Scientist: The target is [ribosomal protein bS18]-alanine N-acetyltransferase from Eubacteriales.

Target sequence: MTCPDLVIRAATVQDLDDLVRLEKICFNIPWSRESLANELTANLRARVLVAEQSSGLLVGYLSGWVVLDELQINNIAVDPESRRKGIGRCLLRQMIAMAESENLSSIFLEVRERNRAARSLYASLGFLPVGGRRAYYADTGEDAVILLKKIGDN

Starting minibinder: MEEPFEIEVEEDENYLIIEVVFNDDITDEEIAEHLEEIFSLAEGFAKEFRKKYGENGRFRIRMLRPDKGQEIPVTPKALSFEDNSDR

In silico complex, binder last:
Amino acid sequence: MTCPDLVIRAATVQDLDDLVRLEKICFNIPWSRESLANELTANLRARVLVAEQSSGLLVGYLSGWVVLDELQINNIAVDPESRRKGIGRCLLRQMIAMAESENLSSIFLEVRERNRAARSLYASLGFLPVGGRRAYYADTGEDAVILLKKIGDN
Amino acid sequence: MEEPFEIEVEEDENYLIIEVVFNDDITDEEIAEHLEEIFSLAEGFAKEFRKKYGENGRFRIRMLRPDKGQEIPVTPKALSFEDNSDR
């Protein structure tokens, strides 16, 4: 991990309350407590990382599923009060390192077509566009760009 | 007996969306009990899709819960969530 003042680590069930909090402050339609609990305990395909400040405060998390040889990112959330500090980049870098250590072939995600900042961040980490889905985001009718990072490429 | 979930697939060229749609009344405990079965079935669809497209075949698993996510895809937050680069 290369982000000062942060610990990026695997989530445990003891993080559940903080994850519920982050979901509520970051998303209009948060995952339920029970769904988050399943991701932390029952779902063997889940990979969940948290960003913890030295104070012990969780300020972000990233979750995905390992399916076949791919890591499919489902969620990345950063506490609004802690944004613009590179937390999302740090979470993504650690997830990439995890995918490498597990010998996965690729990491896959979708992003809103018009989210230029997120697309730029993903591009800087080696994610490349491989397609799209029309009207994928119901709230805006916005298209998705499908991004893929091949593991083992420079 | 009512199925606890259905799997619906949508193909668009080299993309496969594998949607797992849960029964309206399913509990989170029941979902947990079926997770490995669900992923095993979804992997089967993905493997068959890859026979057609090879490494160019893309697939995504989505899980939809009618009572918790309306008709909006609820679980693909990676598709629409905020991150520090969205600020």

All structures and binding effects here come from computation, not measurement.

Would swapping our reference, the starting design, for the R50A, A78N, L79I, R87K variant improve predicted binding?

Colleague: No, it's a large setback. The binder's loop reaches target F27 and R112 through N78, and I76 and Y122 through I79. But helix 1 loses R50's salt bridges to target D69 and E70, which may matter more.

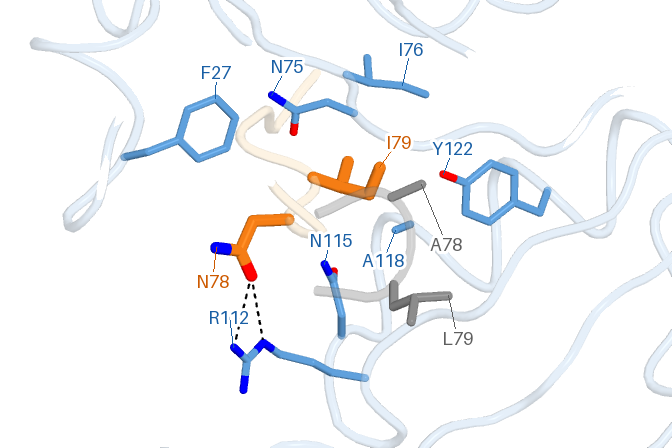
L79I and A78N near target F27, R112 and Y122, with old side chains gray, new ones orange and target residues blue. Each close-up shows one of several predicted models, with close polar atoms joined by dashes; a bond that most other predictions lack is treated as absent in the text.

Scientist: How do E36S, F59L, L79K and R87N change predicted binding?

Colleague: They erode it badly. Serine gives up E36's salt bridge to target R45. In strand 3, leucine loses F59's contact with target V67 and L68 and its backbone hydrogen bond to Q72. The loop mutations add little.

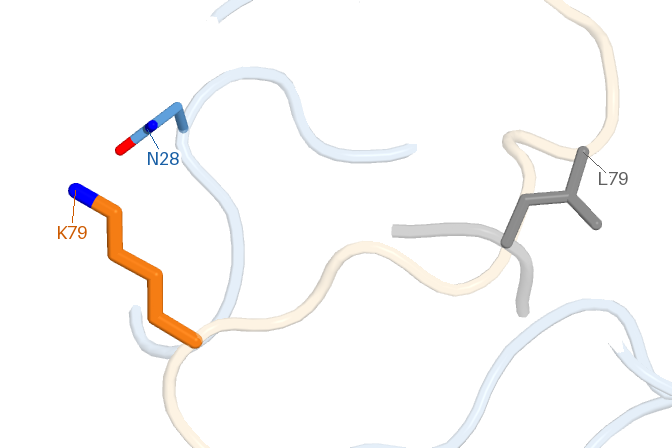
L79K beside target N28.

Scientist: Is predicted binding diminished with L35E and R50Y?

Colleague: Yes, greatly. E35 in helix 1 hydrogen-bonds to target N38 but puts a negative charge near target E39. Tyrosine cannot replace R50's salt bridges. Either could be responsible.

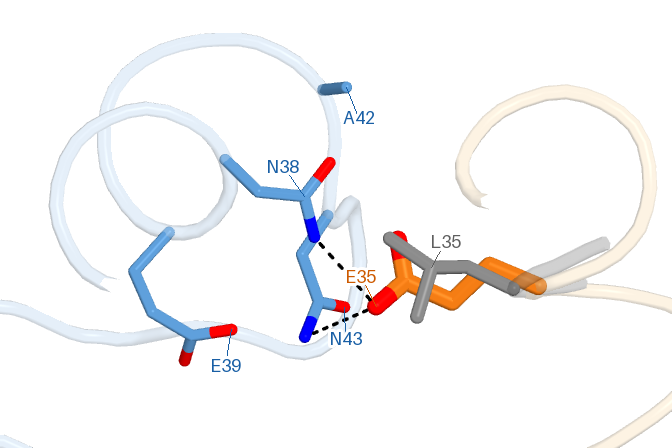
L35E among target N38, E39, A42 and N43.

Scientist: Would the loop mutations P76N and E82L improve on the reference?

Colleague: No, the predicted change is lateral. N76 gains a backbone hydrogen bond with target N74, and L82 settles against target A117, A118 and L121. The binder also repositions and loses some helix contacts, perhaps offsetting those gains.

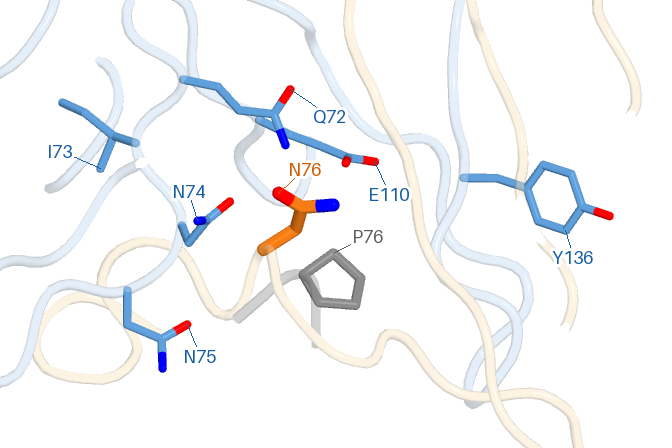
P76N near target N74.

Scientist: What do S85R and D86N do to predicted binding?

Colleague: They leave it about as is. This end of the binder hardly engages the target, and even placing R85 near the like-charged target R84 appears tolerated.

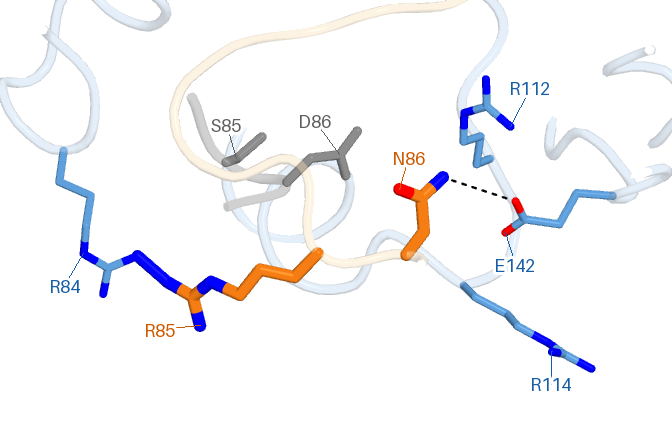
S85R and D86N near target R84 and R114.

Scientist: Is predicted binding weaker with R58D, R60K, R62F and F81K?

Colleague: No, it's essentially undiminished. In strand 3, D58 trades a salt bridge with target E70 for one with K150. K60 keeps the bridge to target E110, and F62 lies against target R133, Y136 and I146. These may compensate for putting an acid near E70.

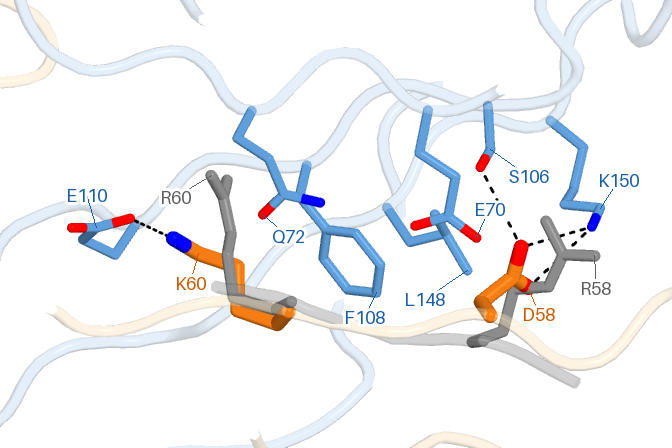
R58D and R60K with target E70, E110 and K150.

Scientist: Would E36K, E43F, L79M and N84F give us a better binder?

Colleague: No, they bring a large predicted setback. Helix 1 loses the acids that pair with target R45. M79 finds target F27, and F84 finds I76 and L121, but that greasy loop contact apparently cannot make up the loss.

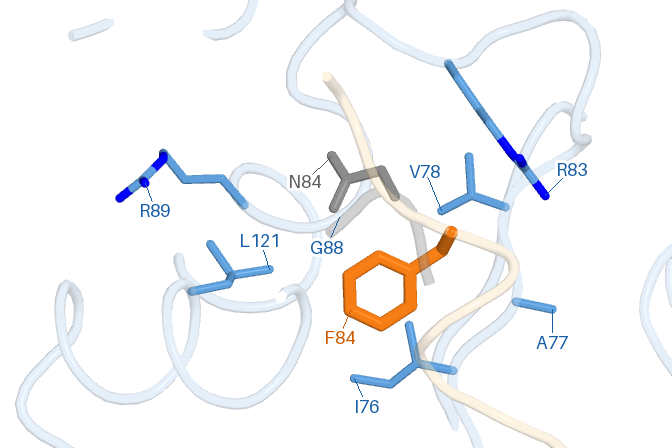
N84F near target I76, G88 and L121.

Scientist: How does predicted binding respond to E10D, R50A, R58F and F59I?

Colleague: It drops sharply. The shorter D10 loses the salt bridge to target R133, and neither A50 nor F58 can pair with target E70. I59 also gives up contact with target V67 and L68, so no single cause stands out.

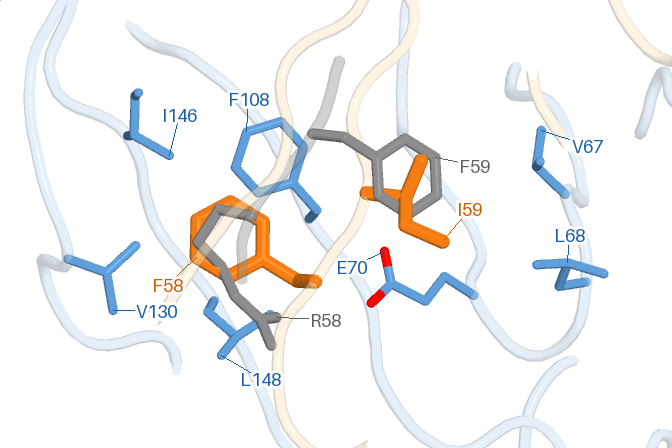
R58F and F59I near target V67, E70 and F108.

Scientist: Do E43F, A46I, R58V and R60H diminish predicted binding?

Colleague: Yes, severely. I46 adds contact with target L68, and H60 hydrogen-bonds to target E110. Yet the salt bridges from binder 43, 58 and 60 to target R45, E70 and E110 disappear, suggesting that nonpolar contact substitutes poorly for them collectively.

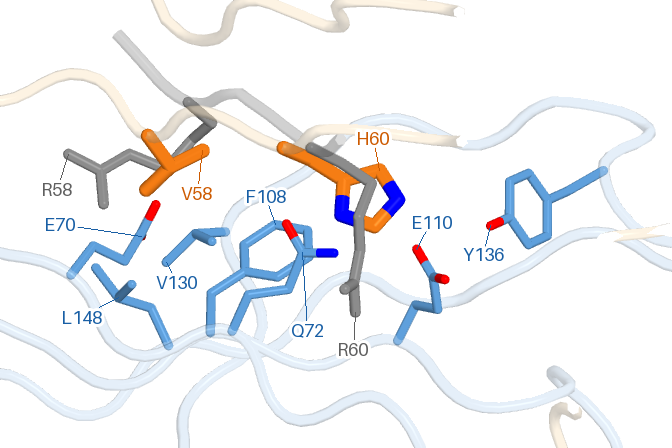
R58V and R60H near target E70, F108 and E110.

Scientist: Would the R60W, D86N variant beat the reference?

Colleague: No, it's predicted to be level. Tryptophan exchanges R60's polar bonds for contact with target F108 and I146, while N86 hydrogen-bonds to target R89. The bridge from 60 to target E110 therefore seems dispensable.

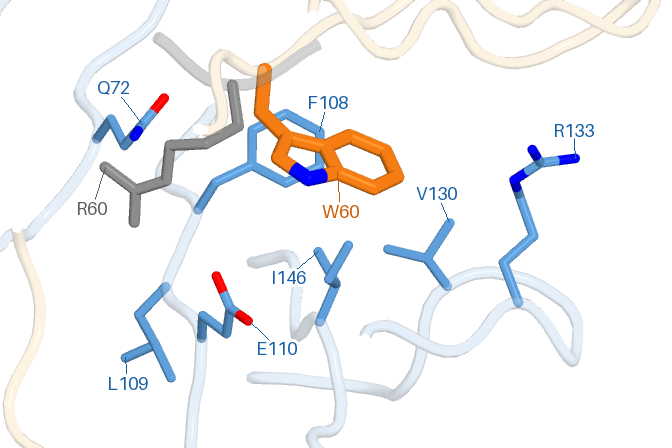
R60W near target F108, E110 and I146.

Scientist: What is the predicted effect of V74G and T75S?

Colleague: They boost binding, and this variant becomes the reference. The direct contacts don't explain it, since these loop positions touch the target lightly at most. Smaller side chains may let the binder reseat: its D28 now hydrogen-bonds to target S32 and S35.

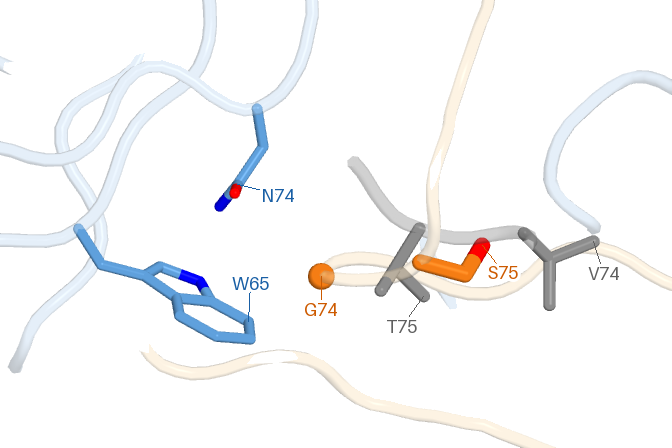
V74G and T75S near target W65 and N74.

Scientist: Is predicted binding reduced by adding F49I and P76K?

Colleague: No, it holds steady, and we keep the reference. Binder position 49 stays clear of the target with either side chain. K76 retains proline's contact with target Y136 and adds a hydrogen bond to its backbone, without evident benefit.

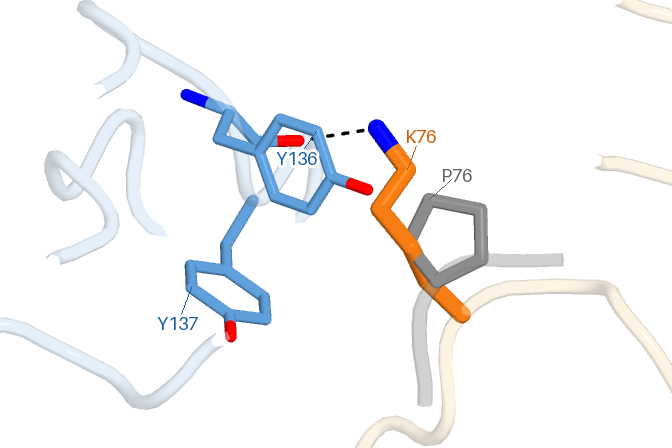
P76K beside target Y136 and Y137.

Scientist: Would E43D, R50K, I61V and P73M improve our hit?

Colleague: Yes, that's a predicted improvement and our new reference. The conservative mutations preserve their main partners on the target: D43 pairs with R45, K50 with E70, and V61 still meets W65 and V67. In the loop, M73 keeps target W31 and adds W65. Its flexible nonpolar side chain plausibly suits those aromatic rings, though no trial isolates it.

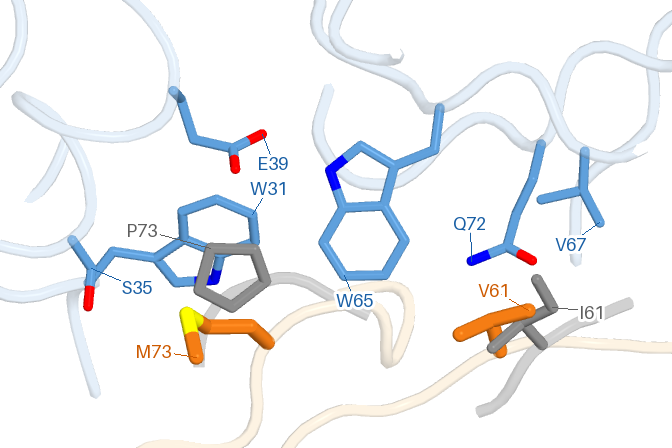
P73M and I61V near target W31, W65 and V67.

Scientist: How do E36Q, F39E, L79D and N84E affect predicted binding?

Colleague: They erode it heavily, despite new salt bridges from binder 39, 79 and 84 to target R45, R112 and R83. F39's contact with target W65 and V67 goes, as does L79's with I76 and Y122, and Q36 leaves target L44. Charge pairs probably cannot repay that lost hydrophobic contact.

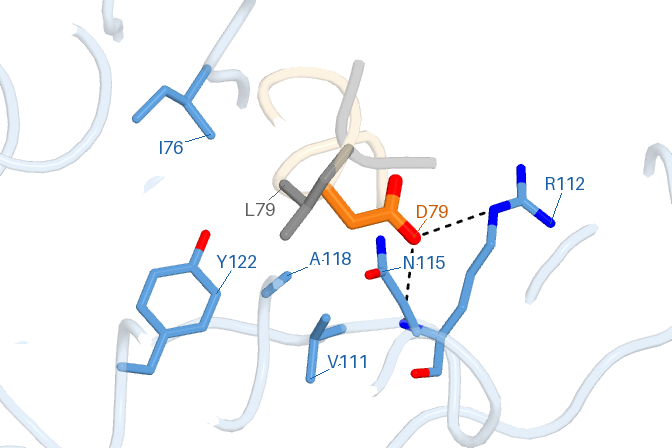
L79D near target I76, R112 and Y122.

Scientist: Does predicted binding suffer with D28F and K47R?

Colleague: No, it's about the same. In helix 1, F28 removes a like charge near target E34 and keeps the backbone hydrogen bond to N38. R47 rests against target L68 just as lysine does.

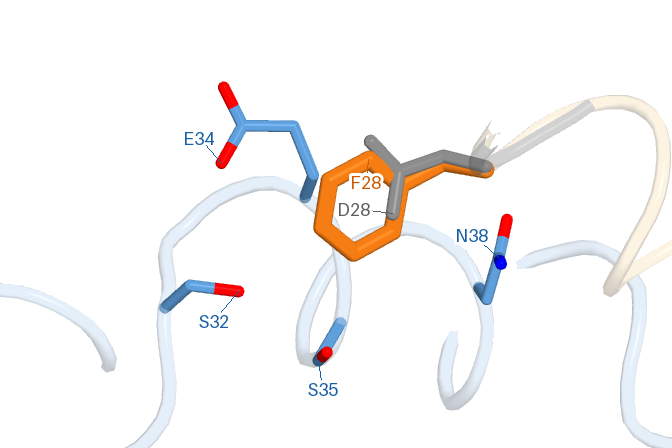
D28F near target E34, S35 and N38.

Scientist: Would F59M, Q70P, I72D and K77L improve on the reference?

Colleague: No, they're a predicted setback. M59 loses phenylalanine's contacts with target V67 and F108, and P70 leaves target I29. L77 reaches target Y136 but abandons lysine's salt bridge to E23 and its contacts with F27 and W31.

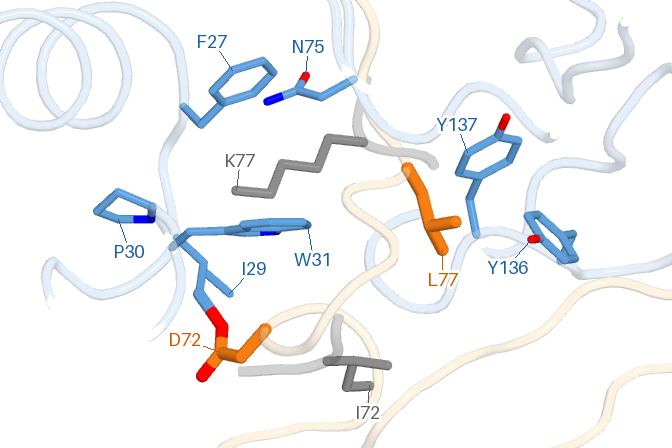
K77L and I72D near target I29, W31 and Y136.

Scientist: Which design comes out best overall?

Colleague: The one carrying V74G and T75S plus E43D, R50K, I61V and P73M. It is predicted to bind better than the start, with a confidently modelled interface.

Final sequence: MEEPFEIEVEEDENYLIIEVVFNDDITDEEIAEHLEEIFSLADGFAKEFKKKYGENGRFRVRMLRPDKGQEIMGSPKALSFEDNSDR

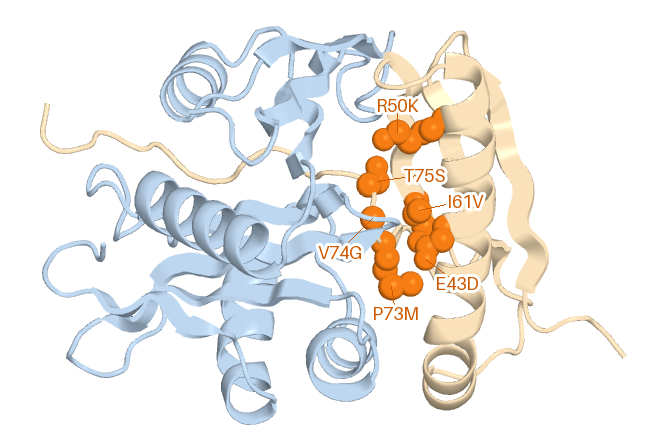
The final complex, with the target pale blue, the binder pale orange and mutated side chains as orange spheres.

Scientist: So what does this target want from a binder?

Colleague: The predictions favor a hydrophobic center flanked by matched charges, though grouped mutations leave individual contributions uncertain. Binder F39, F59, V61 and M73 cover target W31, W65, V67 and F108, while strand 3 hydrogen-bonds through its backbone to target Q72. Around them, keep an acid at 43 for target R45, a base at 50 for target E70, and K77 for target E23. E36 is also worth keeping, since every variant replacing it fares much worse.

In the binder's loop, small residues at 74 and 75 are favored together, and L79 suits target I76 and Y122. Positions 28, 60, 76, 85 and 86 tolerate some variation. Avoid acids at the hydrophobic positions 35, 39 and 79, replacing F59, or stripping the charges from 43 and 50. Extra contacts elsewhere are not predicted to rescue the variants that make those trades.